Shaping a nanobody against a DUF4160 domain

The target is a DUF4160 domain-containing protein from Candidatus Methanomethylicaceae: MPILYARFFLNGGDLYSKAKEVASSLNYAVASEDPGKGYIHLHKKDSGRTAHLHLYIGSGKDRGIAVEVRPGDEGLYMDYARQFIDGLKKAVG

The starting nanobody, numbered sequentially rather than by an antibody scheme: QVQLQESGGGLVQAGGSLRLSCAASGSIRYIYYVGWYRQAPGKQRELVAHSDIGGTTYYADSVKGRFTISRDNAKNTVYLQMNSLKPEDTAVYYCNALIEGGDGDVRFYWGQGTQVTVSS

Computed backbone of the complex, before any changes:
């Protein structure tokens, strides 16, 4: 399964905004997004290829996020999803 | 509490069609992701098709052009239209969904599975 899930408890702000900050710090560009539904499609070039992440961000107090690697890319880019989650852990504290 | 229930499986001759349904019930705010997986005896479970809330779809090469995933958000139901069925499509089909409940909690849910048997 090419999806990682994590939960975060924030003392203010929102997980959507934090995810965009982390995306910028990791040099992802936003291909498309729907903030009202908590959806972001990220991509970045790496070594002549393009990594794709899809973020699904909950609105509840237990601010959950799922990070999906494009199916078929798992062998190349699953670590990118892990790196994204780790970046969120650092940014949230 | 959210639950998923598959239906529409059965016995069909090769070349035939089936439409699987995955109905989500309970307090549902968003269905972010729905995937159809299948598992044949002695094989690992494989992703067959998926659709996400952003409109992205994926199909495994073995089913591309024959299977179509679709959503009816008003009914909280996801469909898998399976055309030109082959004996190698025989498996238990599971729906898997990432759902935000009415409490804002985001979780994965699995259905119990529905058997599809394609006779030659």
């Amino acid at each position: 399964m090419p999806i990682l899930y994590a939960r975060f408890f924030l003392n203010g702000g929102d997980l959507y905004s934090k995810a965009k900050e982390v995306a910028s710090s990791l040099n992802y560009a936003v291909a498309s997004e729907d903030p009202g539904k908590g959806y972001i499609h990220l991509h970045k070039k790496d070594s002549g290829r393009t990594a794709h992440l899809h973020l699904y961000i909950g609105s509840g107090k237990d601010r959950g996020i799922a990070v999906e690697v494009r199916p078929g890319d798992e062998g190349l880019y699953m670590d990118y999803a892990r790196q994204f989650i780790d970046g969120l852990k650092k940014a949230v504290g | 509490q959210v639950q998923l229930q598959e239906s529409g499986g059965g016995l069909v001759q090769a070349g035939g069609s089936l439409r699987l349904s995955c109905a989500a019930s309970g307090s549902i705010r968003y269905i972010y992701y729905v995937g159809w997986y299948r598992q044949a005896p002695g094989k690992q479970r494989e992703l067959v098709a998926h659709s996400d809330i952003g409109g992205t779809t994926y199909y495994a090469d073995s089913v591309k052009g024959r299977f179509t995933i679709s959503r009816d958000n008003a009914k909280n139901t996801v469909y898998l239209q399976m055309n030109s069925l082959k004996p190698e499509d025989t498996a238990v089909y599971y729906c898997n969904a990432l759902i935000e409940g009415g409490d804002g909690d985001v979780r994965f849910y699995w259905g119990q599975g529905t058997q599809v048997t394609v006779s030659s």

Every structure here is computed, and every effect comes from comparing predicted interfaces, not from measurement.

Q: Is the G54L design a weaker or stronger partner for the target than the starting nanobody?

A: Weaker, the prediction suggests. G54, in CDR2, only grazes the target's Y39, and with leucine there the binder has no reliably modelled position. The loop may need glycine's small size or flexibility. The starting nanobody remains the template, the best design so far, on which the next is built.

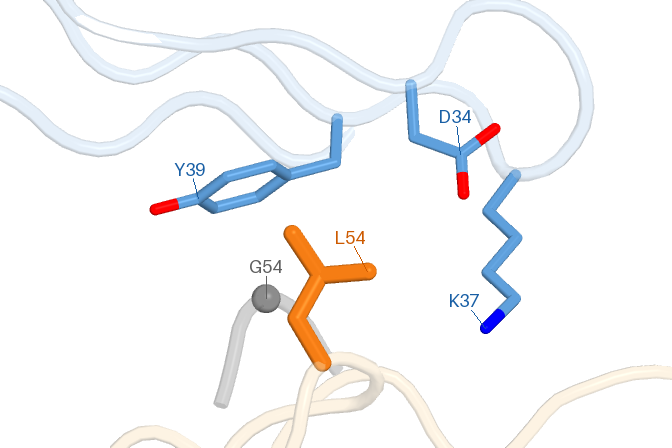
G54L near the target's D34, K37 and Y39, with the old side chain gray, the new one orange and target residues blue. These views use one predicted model apiece and draw its polar contacts as dashes; the description keeps to bonds found in a majority of the models.

Q: Might you tell me whether Y30D with L98S makes a weaker binder?

A: Yes, a weaker one is predicted, and the template stays. Y30 in CDR1 lies against the target's K37 and hydrogen-bonds to the G36 backbone, while L98 in CDR3 rests on the target's Y56 and A66. Small polar replacements plausibly give up both patches, but the modelled placement is too uncertain to show it.

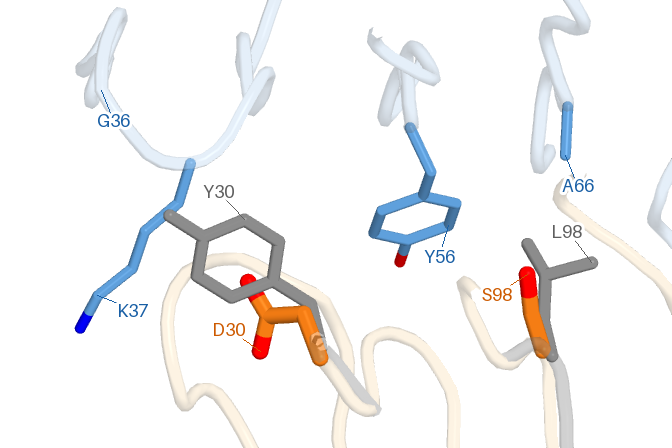
Y30D and L98S, laid onto the earlier design's pose, with the target's G36, K37, Y56 and A66.

Q: Compare the design carrying Y33V and T56N with the template: which binds more tightly?

A: The new design, by a wide predicted margin, and it becomes the template. In CDR1, Y33 touches the target's I3 and E68, whereas the compact V33 meets its M1 and Y56. In CDR2, a glancing contact from T56 becomes a hydrogen bond from N56 to the target's Y39. The binder's framework Y37 also bonds to the target's M1 backbone. A snugger hydrophobic fit, the new bonds, or both may be responsible.

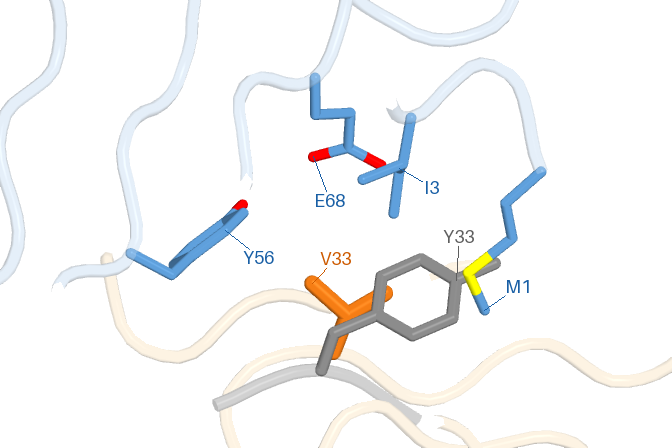
Y33V with the target's M1, I3, Y56 and E68.

Q: Could you say whether the binder attaches better after Y32F and E100R?

A: Yes, it is predicted to attach better, and both substitutions are carried forward. Lacking a hydroxyl, F32 in CDR1 loses hydrogen bonds to the target's K37 and I57 backbone but keeps its ring against Y56. In CDR3, R100 retains glutamate's bond to the target's S59 and picks up both backbone partners. Arginine's long reach and hydrogen-bond donors seem suited to this spot, though the pair cannot apportion credit.

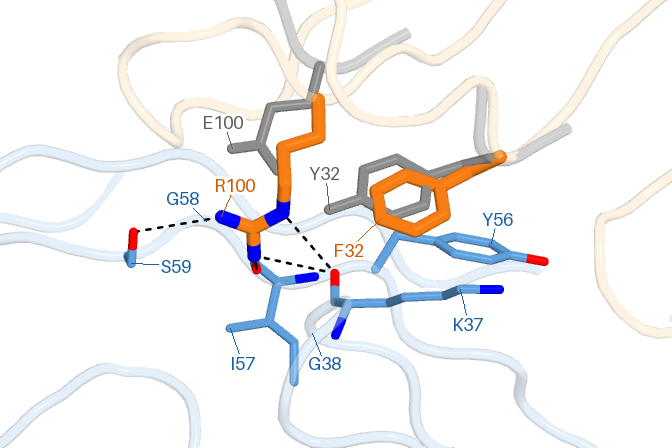
E100R and Y32F with the target's K37, Y56, I57 and S59.

Q: How is binding affected by I53M with R107L?

A: Negatively, in the prediction, so neither is kept. M53 in CDR2 adds the target's Y56 to an existing contact with Y39, and L107 in CDR3 removes a positive charge near the target's R7. Both sound helpful, but the binder's R100 trades its bond to the target's I57 backbone for one to G36. The contacts offer no clear explanation.

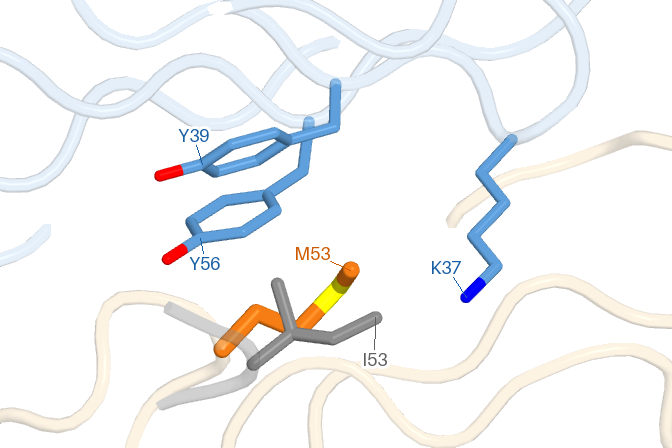
I53M with the target's K37, Y39 and Y56.

Q: Would the D52E design be preferred over the template for engaging the target?

A: No, the template is expected to bind far better. D52 in CDR2 already sits against the target's E68, acid beside acid. A longer side chain may worsen the crowding and repulsion, although the variant cannot be placed with enough certainty to tell.

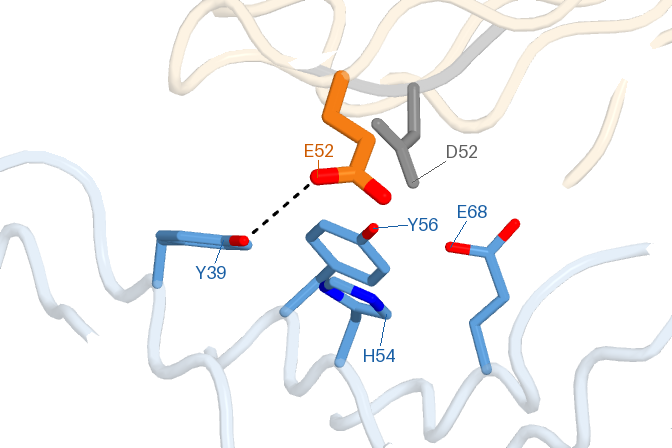
D52E with the target's Y39, H54, Y56 and E68.

Q: Is the design with V106L and R107K a weaker or stronger partner?

A: Weaker, as modelled, leaving the template unchanged. In CDR3, L106 keeps the main-chain bond to the target's Y5 but leans on Y5, Y56 and I65 instead of G58, while K107 hardly reaches the target's R7. The binder's R100 and D105 lose bonds to the target's I57 and G64 backbone, so the larger leucine may be displacing the loop.

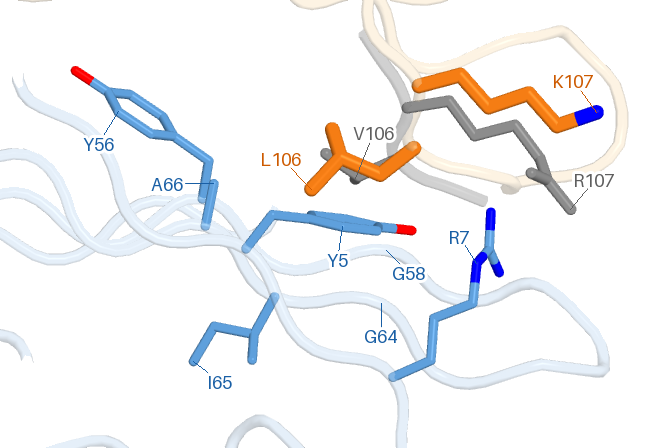
V106L and R107K with the target's Y5, R7, Y56, G58 and I65.

Q: Can you tell me whether F32Y weakens the binder?

A: Not weaker but stronger, by prediction, and this is the new template. The restored hydroxyl takes back the bond to the target's K37 backbone from the binder's R100, and the ring stays against the target's Y56. Tyrosine thus appears preferable here, which suggests that the earlier paired gain came from E100R.

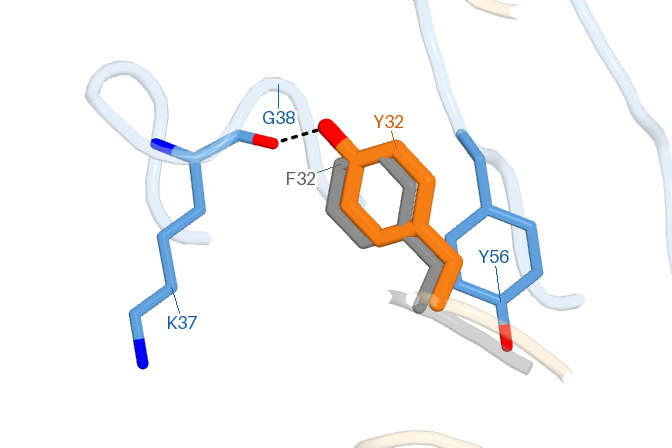
F32Y with the target's K37, G38 and Y56.

Q: Set the Y32W design beside the template: which binds more tightly?

A: The template, by a large computed margin. Tryptophan still bonds to the target's K37 backbone and touches Y56, and it adds I57. However, the binder's R100 loses its bond to that I57, and V33 and D103 lose contacts with the target's I3 and R63. The bulkier ring probably pushes its neighbours out of place.

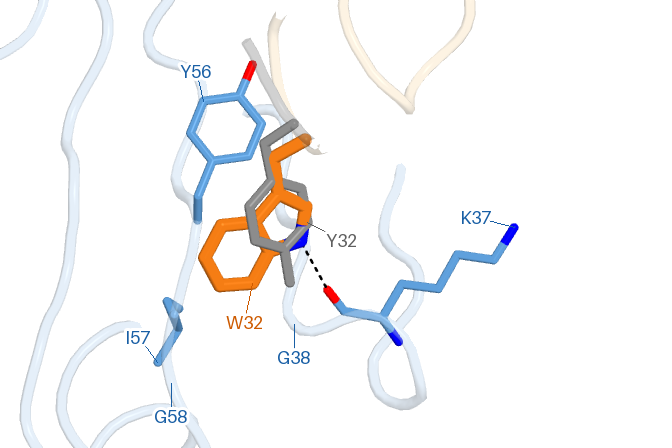
Y32W with the target's K37, Y56 and I57.

Q: Does the binder attach better after D103L and F108G?

A: No, about as before in the model, so the template stands. In CDR3, L103 gives up a main-chain bond to the target's R63, and G108 has no ring to cover its I3 and Y5. The binder's D105 also loses its salt bridge to the target's R7. New contacts, including R100 to the target's K37 backbone and V106 to its Y56, may compensate.

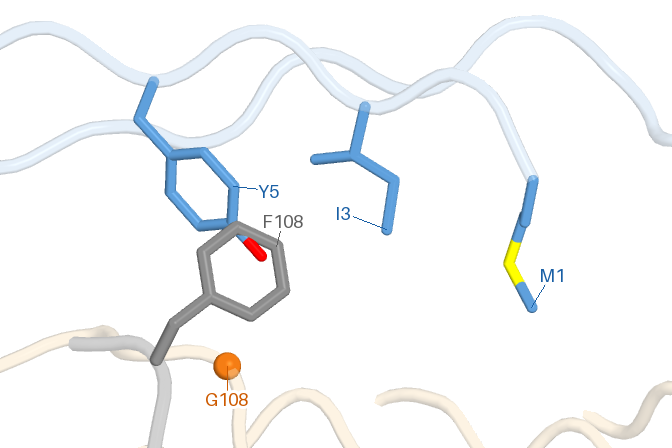
F108G with the target's M1, I3 and Y5.

Q: What do Y32L and F108Y do to binding?

A: They greatly reduce predicted binding and are dropped. L32 still touches the target's Y56 but cannot bond to the K37 backbone. Y108 shifts from the target's I3 and Y5 to M1 and I3, and the binder's R100 lets go of the target's S59. Losing tyrosine at 32 is a plausible cause, though Y108 may contribute.

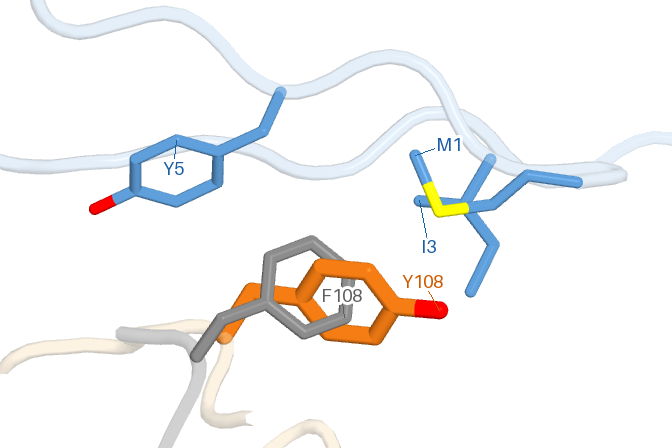
F108Y with the target's M1, I3 and Y5.

Q: Would the L98V design be preferred over the template?

A: Yes, it is predicted to bind better, and it takes over as template. V98 keeps leucine's contacts with the target's Y56 and A66 and adds I3. The binder's L47, Y58 and G104 gain contacts with the target's P2, G72 and S59, respectively. A shorter side chain that remains hydrophobic seems to let the surfaces settle together.

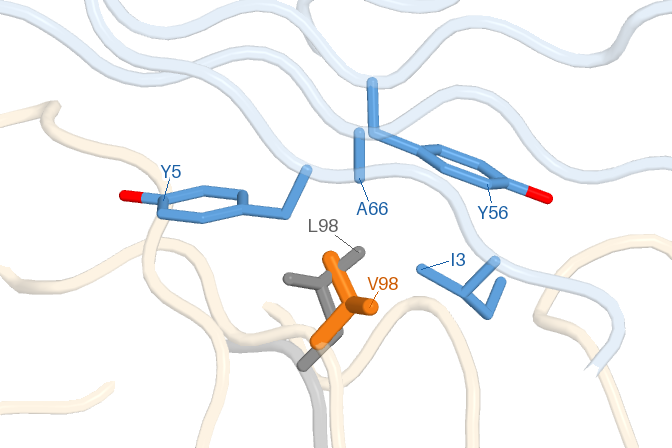
L98V with the target's I3, Y5, Y56 and A66.

Q: Is the design with V106Q and F108L a weaker or stronger partner?

A: Much weaker, the model indicates, so the template holds. Q106 adds hydrogen bonds to the target's D62 and Y56 backbone but leaves G58, and L108 no longer reaches the target's M1. The binder's G104 and D105 lose their bonds to the target's S59 and G64. As with leucine, a longer residue at 106 may unsettle the loop, though neither is tested alone.

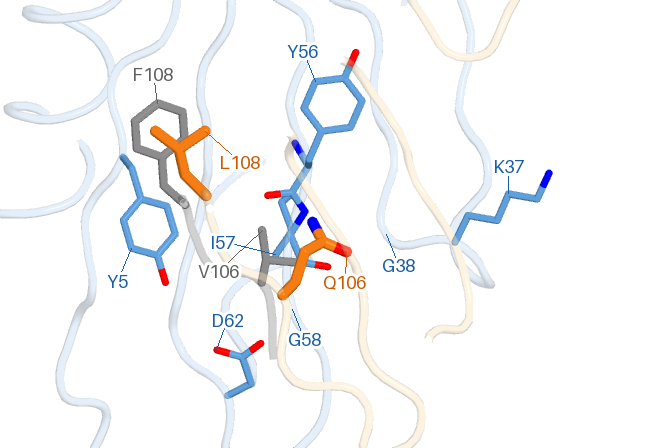
V106Q and F108L with the target's Y5, Y56, I57, G58 and D62.

Q: Might you tell me whether I28V makes a weaker binder?

A: Not weaker, just equivalent in the prediction, and it is not adopted. Neither side chain at this CDR1 position touches the target consistently, so removing a methyl group presumably changes little.

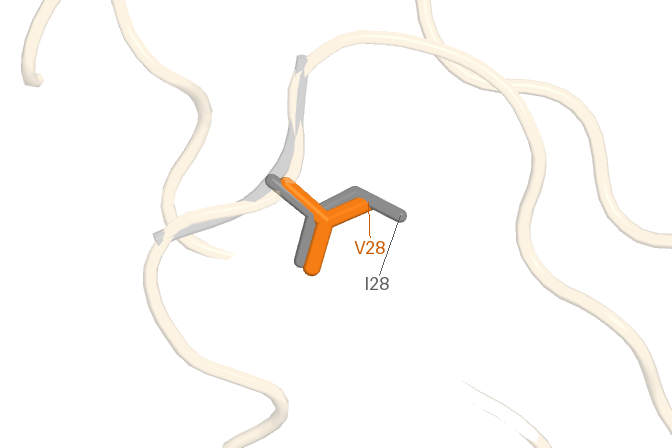
I28V, with no target residue close enough to be drawn.

Q: Compare the design carrying G101L and R107G with the template: which binds more tightly?

A: Neither; they look equivalent as computed, and the template remains. CDR3 position 101 makes no lasting target contact with either residue. G107 removes the like charge beside the target's R7, and the binder's D103 gains a salt bridge to the target's R63, yet no net benefit appears.

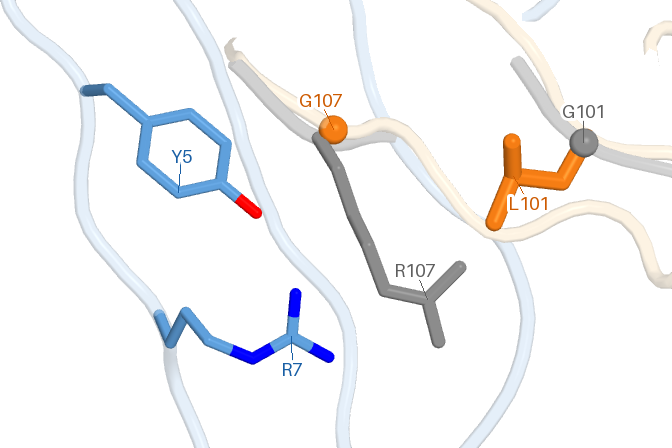
R107G and G101L with the target's Y5 and R7.

Q: Could you say whether the binder attaches better after I99T and R107G?

A: No, predicted binding is about as before, and neither is retained. Position 99 in CDR3 stays clear of the target as either residue, and G107 merely brushes the target's Y5. The repulsion between the binder's R107 and the target's R7 apparently costs little.

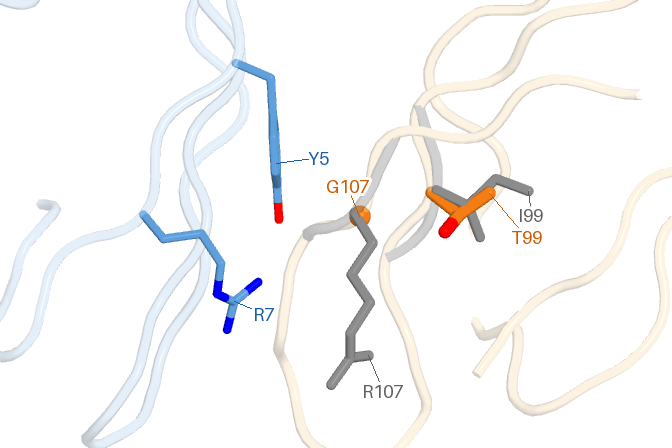
R107G and I99T with the target's Y5 and R7.

The best design overall carries Y33V, T56N, L98V and E100R, and is predicted, with a confidently modelled interface, to bind far better than the start: QVQLQESGGGLVQAGGSLRLSCAASGSIRYIYVVGWYRQAPGKQRELVAHSDIGGNTYYADSVKGRFTISRDNAKNTVYLQMNSLKPEDTAVYYCNAVIRGGDGDVRFYWGQGTQVTVSS

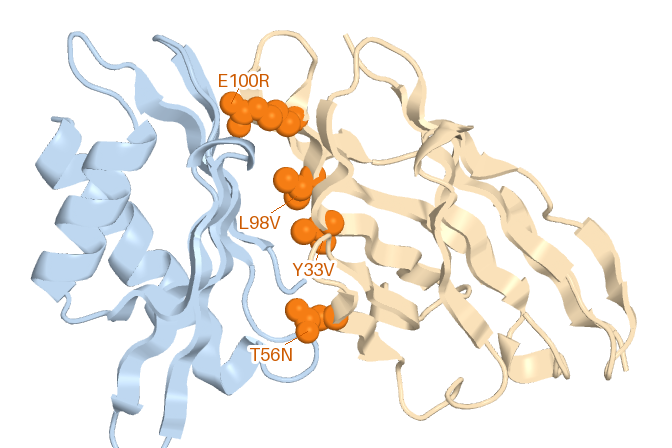
The whole final complex, with the target pale blue, the binder pale orange and the side chains that differ from the start as orange spheres.

The predictions favor compact hydrophobic side chains against the target's I3, Y56 and A66, supplied by valines at binder positions 33 and 98. They favor tyrosine at 32, with its ring on the target's Y56 and its hydroxyl at the K37 backbone, and arginine at 100, bonding to the target's I57 backbone and S59. In the preferred design, the binder's G104, D105 and V106 hold CDR3 against the target's S59, R7 and Y5, while its H50 bonds to the target's E68 and F108 covers M1, I3 and Y5.

The predictions disfavor extra bulk at binder positions 32, 52 and 54 and, less certainly, longer residues at 106 or small polar ones at 30 and 98 together. The substitutions tried at 28, 99 and 101 offer little, as does removing the charge at 107. Added contacts are not enough in these models when neighbouring hydrogen bonds are lost.